# Nanobody edits against a DUF4258 domain-containing protein

The target was a DUF4258 domain-containing protein from Gemmatimonadota, and the sequence used may be just one domain of it. Its binding site comprised two helical stretches and nearby loops, with nonpolar surface bordered by charged side chains.

Target sequence: MGFSEAKRVVVAALRKGNFEHEARETLAEKNLLAVGDVDASEVAGLVLKTRSEDYGESPHHWDQSVVVHTFTPTVREERWYIKVYFVETDGEDRKAMFISVHRAGD

Starting binder, a 118-residue nanobody: QVQLVESGGGLVQAGGSLRLSCAASRSTVRFIQWGWYRQAPGKQRELVADILGSSMTDYADSVKGRFTIARDNAKNTAYLQMNSLKPEDTAVYYCNATPYDDSGTELWGQGTQVTVSS

The predicted pose of the binder on its target:
Amino acid sequence: MGFSEAKRVVVAALRKGNFEHEARETLAEKNLLAVGDVDASEVAGLVLKTRSEDYGESPHHWDQSVVVHTFTPTVREERWYIKVYFVETDGEDRKAMFISVHRAGD
Amino acid sequence: QVQLVESGGGLVQAGGSLRLSCAASRSTVRFIQWGWYRQAPGKQRELVADILGSSMTDYADSVKGRFTIARDNAKNTAYLQMNSLKPEDTAVYYCNATPYDDSGTELWGQGTQVTVSS
Repeated sequence: MGFSEAKRVVVAALRKGNFEHEARETLAEKNLLAVGDVDASEVAGLVLKTRSEDYGESPHHWDQSVVVHTFTPTVREERWYIKVYFVETDGEDRKAMFISVHRAGD
Repeated sequence: QVQLVESGGGLVQAGGSLRLSCAASRSTVRFIQWGWYRQAPGKQRELVADILGSSMTDYADSVKGRFTIARDNAKNTAYLQMNSLKPEDTAVYYCNATPYDDSGTELWGQGTQVTVSS
């Protein structure tokens, strides 16, 4: 999927509210979006500020056929980690599944 | 295409206040980010204040405690309240904004002059 397309799909999913969160024991420390410490528009802004050199793709730990998209922008001198993958739903829009939304050291 | 129009600039004495406004030309476009920048003659444009999403704000150190950024989504407008103005705040102030349209392309206004006399 490449950087430009991944950015477009994540931002569209956030704008439409078409996203969920991976279940984790440490959700409050690792996913600030899930616990409401940042909102969807803030996460979309962080993704949009990500440079192509701060984007990566990796296989998902639990299912290596699933691509995890990682955005690591630096905003206000803080590095962010945003990890997300996509699942198909009943429509053509893909749901975004957030694994991580946190600052460095979180 | 959406255009940003700044207003509220002018001449003010040191210690005074001004409120800048930046209005978007189309009411149906949503923005995820608004920002205010300034440029004094012979200097680089610098960030003054930024708001990302609903509440993630940032300020230049030189304006913290004196300036406040706000947004009004119903009016598609951003504001910069500038208090305790100093002569060193004299600059052209530009607003920018990032539409919620997947592209990440920032829009810029044409600027409004703020002049603070001593």

Residues were numbered sequentially along each chain, without an antibody numbering scheme. All structures and binding effects were computed by prediction, and none was measured.

At the start, the binder's CDR1 loop touched target Ala44 and Leu48. CDR2 reached Asp39, Glu42, Gly45, Leu46, Lys49, Arg76 and Trp80, while CDR3 met Arg8, Val11, Arg15, Ser41 and Ala44. Every edit was made in the binder, and each mutant was built from and compared with the baseline, the best design up to that point.

## D102T

Asp102 in CDR3 lay against target Arg8 and formed a salt bridge with Arg15. When D102T was introduced, predicted binding declined, and the edit was dropped. The mutant could not be placed confidently on the target. Threonine may have given up the salt bridge without offering a compensating fit.

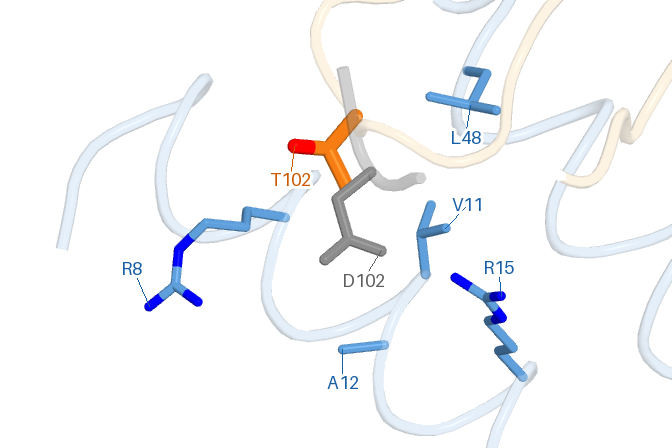
D102T near target Arg8, Val11, Ala12 and Arg15, with the old side chain gray, the new one orange and target residues blue. The close-ups each come from a single predicted structure, whose polar contacts are dashed; only those that persist from model to model count as bonds in the text.

## S55P

Ser55 in CDR2 hydrogen-bonded to target Glu42 through both backbone and side chain. The modeled complex suggested that S55P loosened binding, so serine stayed. No reliable binding geometry emerged. Proline has neither a hydroxyl nor a backbone NH, which probably left the carboxylate without its donors.

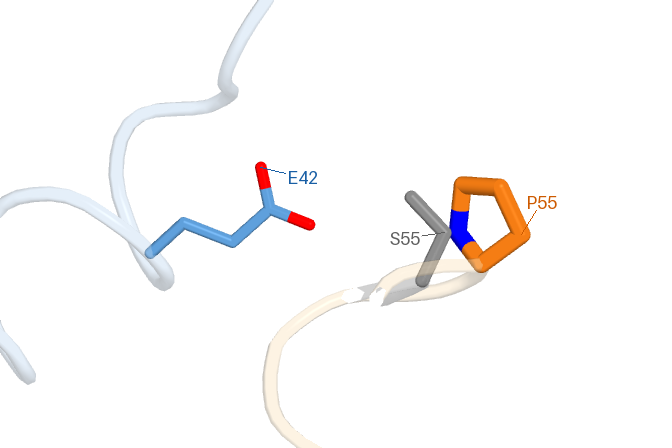
S55P beside target Glu42, with the mutant laid onto the earlier design's pose.

## I32V and Y100F

Ile32 in CDR1 touched target Ala44 and Leu48. Tyr100 in CDR3 rested against Val11, Arg15, Ser41 and Ala44, with a backbone hydrogen bond to Arg15. Following both edits, the target was predicted to be bound better, and the mutant became the baseline.

Val32 now touched target Ser41, while Phe100 kept the tyrosine's contacts and added Leu14. Two slightly smaller nonpolar side chains may have settled more closely against the helices, but this mutant could not separate their contributions.

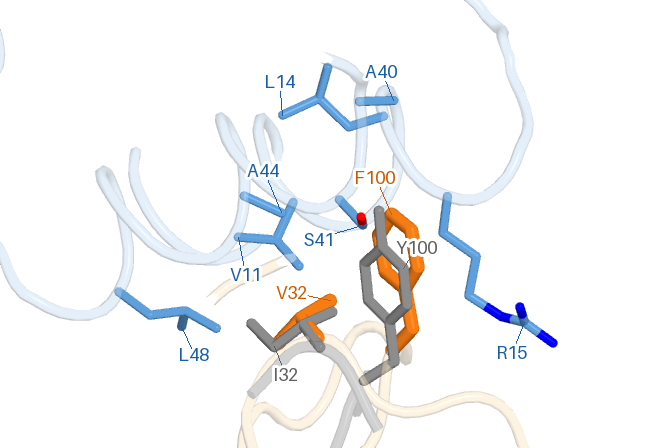
I32V and Y100F among target Val11, Leu14, Arg15, Ser41, Ala44 and Leu48.

## V32H and F100Q

Binder Val32 touched target Ser41, and Phe100 covered Val11, Leu14, Arg15, Ser41 and Ala44. With V32H and F100Q, binding was expected to be far weaker than the baseline's, and neither edit was kept. The mutant's placement was uncertain. Polar groups probably suited this largely nonpolar patch poorly, although either edit could have been responsible.

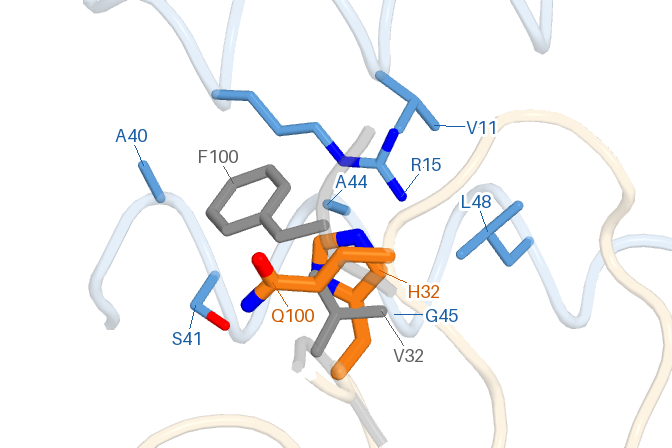
V32H and F100Q near target Val11, Arg15, Ser41, Ala44 and Leu48.

## G53P

Gly53 in CDR2 only grazed target Ser41 and Glu42. Per the model, binding after G53P moved sharply downward, and glycine was retained. No dependable complex was obtained. Such light contacts did not explain the loss, but proline may have prevented a backbone turn that positioned the neighboring residues.

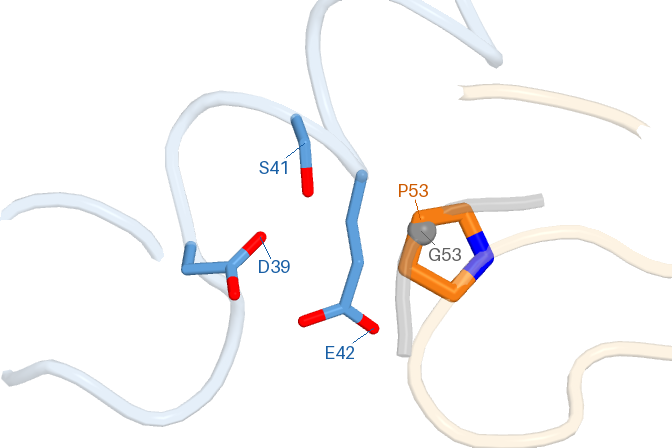
G53P near target Asp39, Ser41 and Glu42.

## D101S

Asp101 in CDR3 made marginal contact with target Val11 and Arg15. When D101S was introduced, predicted binding held steady, and the baseline stood. Serine brushed the same two residues, suggesting that the acid contributed little in this design.

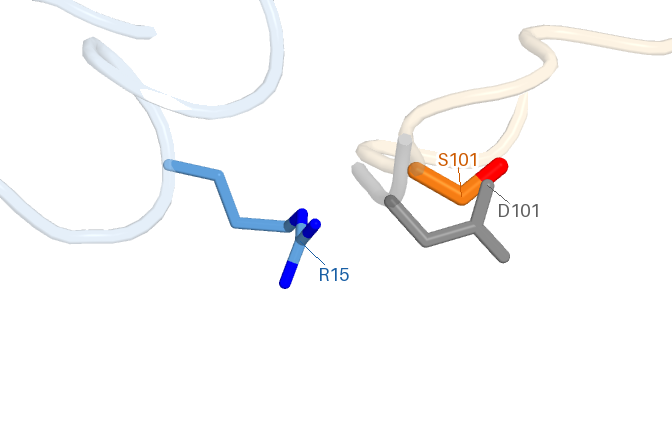
D101S beside target Arg15.

## L52S

Leu52 in CDR2 lay against target Gly45, Leu46 and Lys49. Modeling suggested that L52S greatly loosened binding, and it was discarded. The mutant found no well-defined position. A helical glycine leaves a shallow hollow for a partner's side chain, and serine was probably too small and polar to fill it.

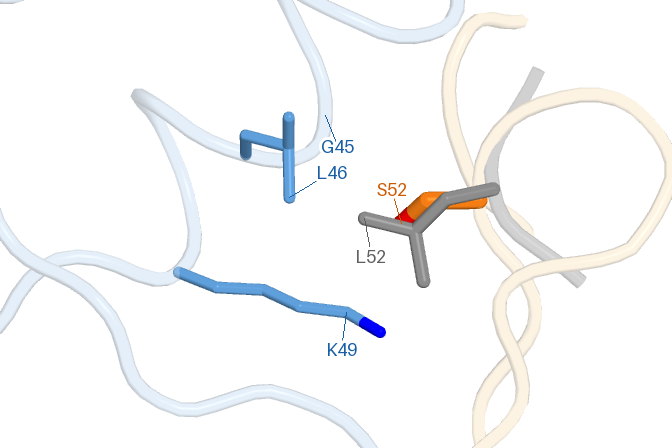
L52S facing target Gly45, Leu46 and Lys49.

## F100Y

Binder Phe100 contacted target Val11, Leu14, Arg15, Ser41 and Ala44. Following the reversion F100Y, the target was predicted to be bound about as well as before, and phenylalanine stayed. Tyrosine lost the Leu14 contact but kept the rest, including the backbone hydrogen bond to Arg15. Either ring appeared to fit, so Y100F alone did not account for the earlier gain.

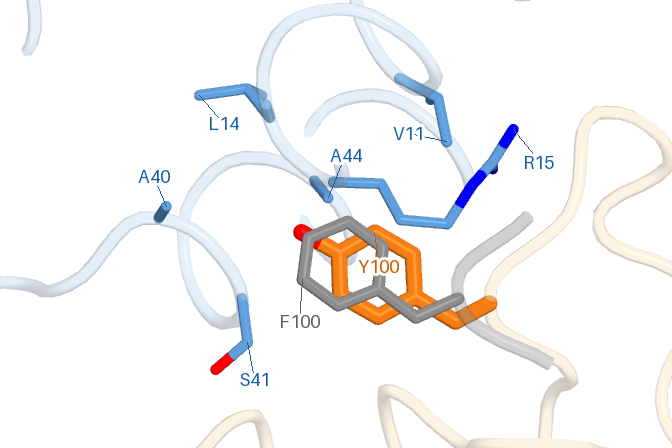
F100Y among target Val11, Leu14, Arg15, Ala40, Ser41 and Ala44.

## D50S and L52G

In the baseline's CDR2, Asp50 formed a salt bridge with target Lys49, and Leu52 covered Gly45, Leu46 and Lys49. For the double mutant, binding was expected to be much weaker, and both edits were rejected. It could not be docked with confidence. Given the L52S result, removing leucine may have been enough, so the role of Asp50 remained unresolved.

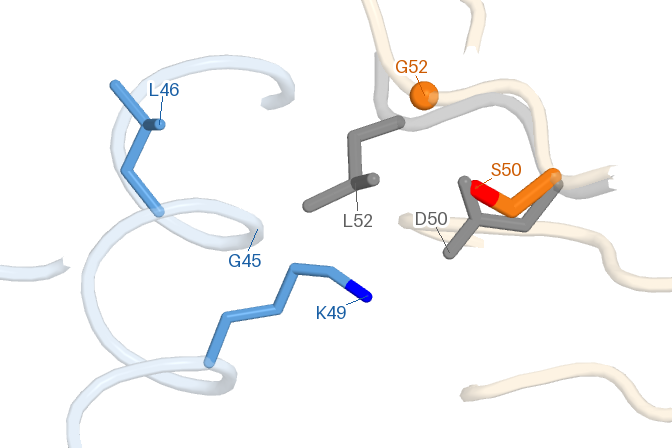
D50S and L52G near target Gly45, Leu46 and Lys49, with the mutant laid onto the earlier design's pose.

## D102P

By this stage, binder Asp102 only skimmed target Arg8 and Ala12. Per the model, binding after D102P moved upward, and this mutant became the baseline.

Pro102 nestled against target Arg8, Ala12 and Arg15. Binder Asp101 gained a salt bridge with Arg15, Phe100 reached Ala40, and Ser54 added a backbone hydrogen bond to Glu42. Proline may have stiffened CDR3 while presenting a nonpolar ring to the helix. Threonine, tried when Asp102 still formed its salt bridge, offered no such backbone restraint.

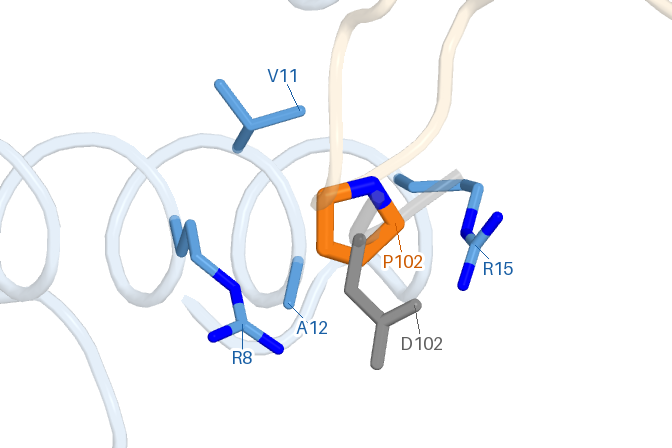
D102P against target Arg8, Val11, Ala12 and Arg15.

## L52M

Binder Leu52 still occupied the surface formed by target Gly45, Leu46 and Lys49. When L52M was introduced, predicted binding was essentially unchanged, and leucine was kept.

Methionine touched the same three residues, consistent with a need for nonpolar bulk. Elsewhere, binder Ser54 traded a hydrogen bond to Glu42 for one to Asp39, Asp50 lost its bridge to Lys49, and Arg30 approached the like-charged target Arg15.

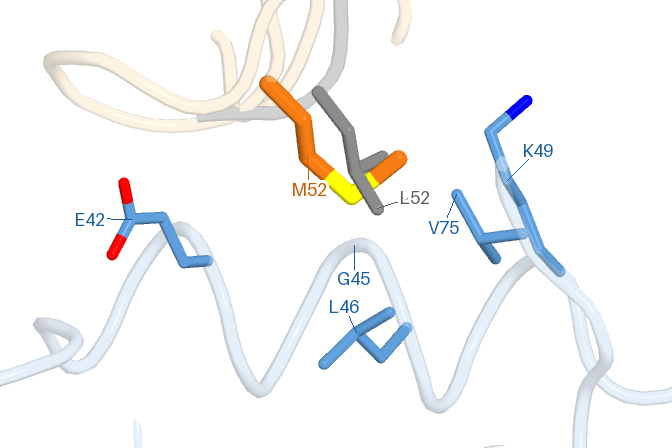
L52M near target Glu42, Gly45, Leu46, Lys49 and Val75.

## Q33E

Gln33 in CDR1 had no persistent contact with the target. The modeled complex suggested that Q33E tightened binding, and the edit was carried forward.

Glu33 formed salt bridges with target Lys49 and Arg76, and binder Asp50 switched from Lys49 to Arg76. Binder Met56 lost contact with Leu46, and Thr57 lost its backbone hydrogen bond to Arg76. Adding a negative charge between two basic residues, with little change in size, apparently outweighed these losses.

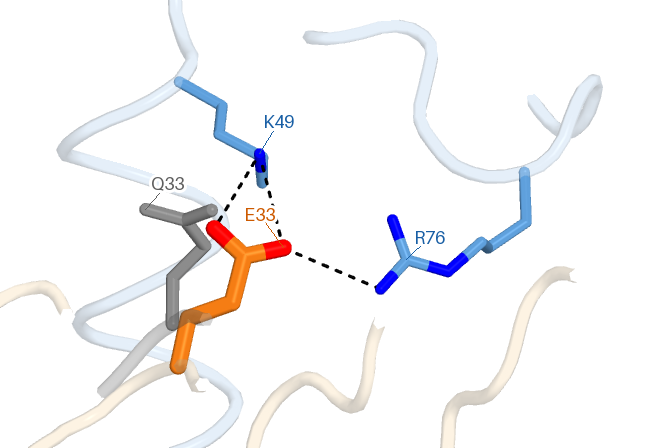
Q33E with target Lys49 and Arg76.

## V32I

Binder Val32 now touched target Ser41 and Gly45. Following the reversion V32I, the target was predicted to be bound about equally well, so valine remained. Isoleucine contacted Ala44 instead, and binder Leu52 reached Glu42. Either branched residue seemed acceptable. Since neither single reversion made a clear difference, the gain from I32V and Y100F could not be assigned to one edit.

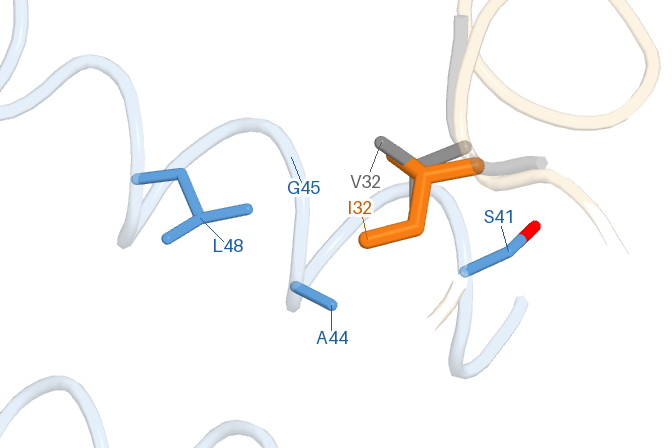
V32I near target Ser41, Ala44, Gly45 and Leu48.

## F100L

Binder Phe100 spanned target Val11, Leu14, Arg15, Ala40, Ser41 and Ala44. For the F100L mutant, binding was expected to be far weaker, and the edit was set aside.

Leucine retained only Val11 and Arg15. Binder Val32 shifted from Ser41 to Leu48, Glu33 lost Arg76 and Pro102 lost Arg8, while Ser54 and Met56 gained contacts with Ser41 and Leu46, respectively. Hydrophobicity alone seemed insufficient, and a broad aromatic ring was probably needed to bridge the two helices.

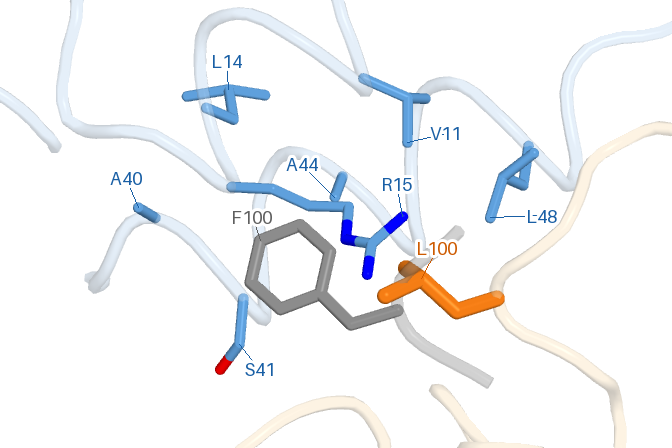
F100L among target Val11, Leu14, Arg15, Ala40, Ser41 and Ala44.

## I51D

Ile51 in CDR2 had only glancing contact with target Arg76. Per the model, binding after I51D moved steeply downward, and isoleucine stayed. The mutant had no trustworthy placement, and the contacts did not explain why. This position usually faces the nanobody core, where a buried charge could have disturbed CDR2.

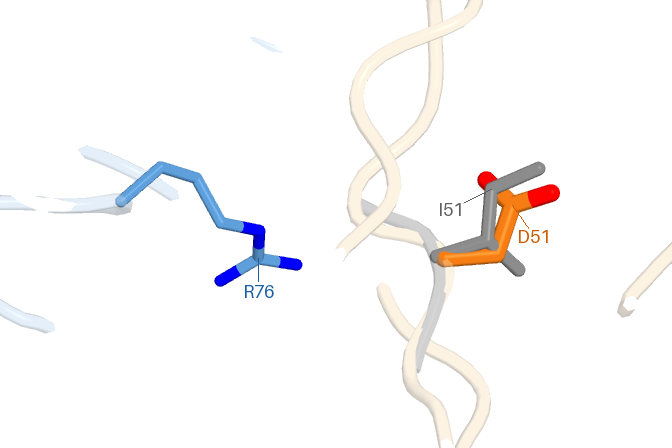
I51D near target Arg76, with the mutant laid onto the earlier design's pose.

## M56N

Met56 in CDR2 lay against target Glu42 and Trp80, with a backbone hydrogen bond to Arg76. When M56N was introduced, predicted binding improved, and the edit was adopted.

Asn56 gave up Trp80 but kept the backbone bond, and its side chain contacted and hydrogen-bonded to both Glu42 and Arg76. Binder Leu52 also reached Glu42. An amide can both donate and accept hydrogen bonds, which probably suited these opposite charges better than methionine did.

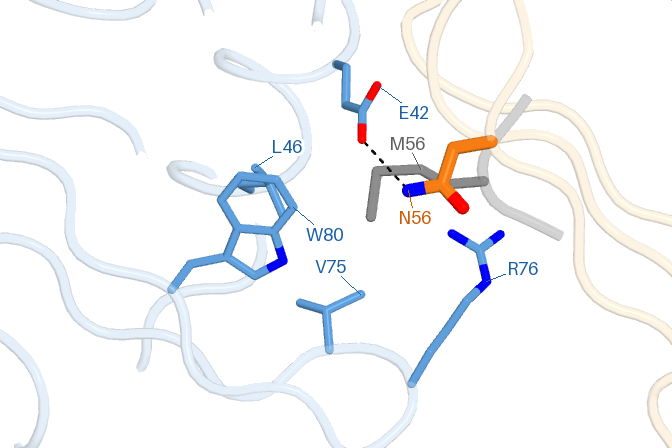
M56N among target Glu42, Leu46, Val75, Arg76 and Trp80.

## The final design

The best design carried I32V, Q33E, M56N, Y100F and D102P. It was predicted to bind far better than the starting nanobody, with a confidently modeled interface.

Final sequence: QVQLVESGGGLVQAGGSLRLSCAASRSTVRFVEWGWYRQAPGKQRELVADILGSSNTDYADSVKGRFTIARDNAKNTAYLQMNSLKPEDTAVYYCNATPFDPSGTELWGQGTQVTVSS

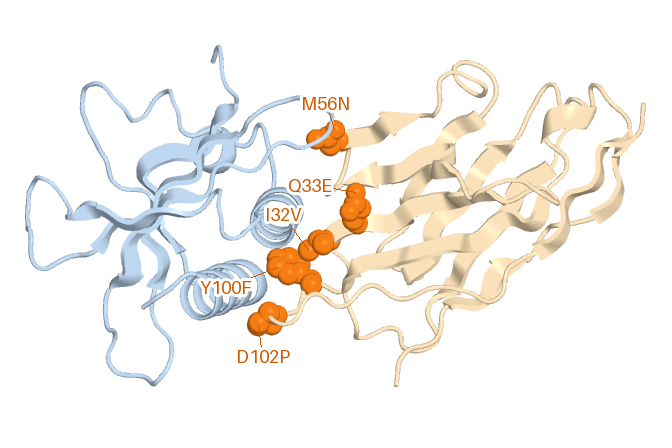
The final complex, with the target pale blue, the binder pale orange and side chains that differ from the start as orange spheres.

## What the target wants from a binder

The predictions favored two nonpolar anchors: an aromatic ring, phenylalanine or tyrosine, at binder position 100 between the target helices, and leucine or methionine at 52 over target Gly45, Leu46 and Lys49. Valine or isoleucine suited position 32, and proline suited 102, against target Arg8 and Ala12.

Around these anchors, the models favored complementary polar groups. In the final complex, binder Glu33 paired with target Lys49, Asp50 and Asp58 with Arg76, and Asp101 with Arg15. Asn56 linked target Glu42 and Arg76, while Ser54 hydrogen-bonded to Asp39 and Arg30 to the Arg15 backbone. Of these polar residues, only Glu33 and Asn56 were supported by predicted gains from single edits.

The predictions disfavored small residues at 52, leucine at 100, the polar pair His32 and Gln100, threonine at 102, aspartate at 51, and proline at 53 or 55.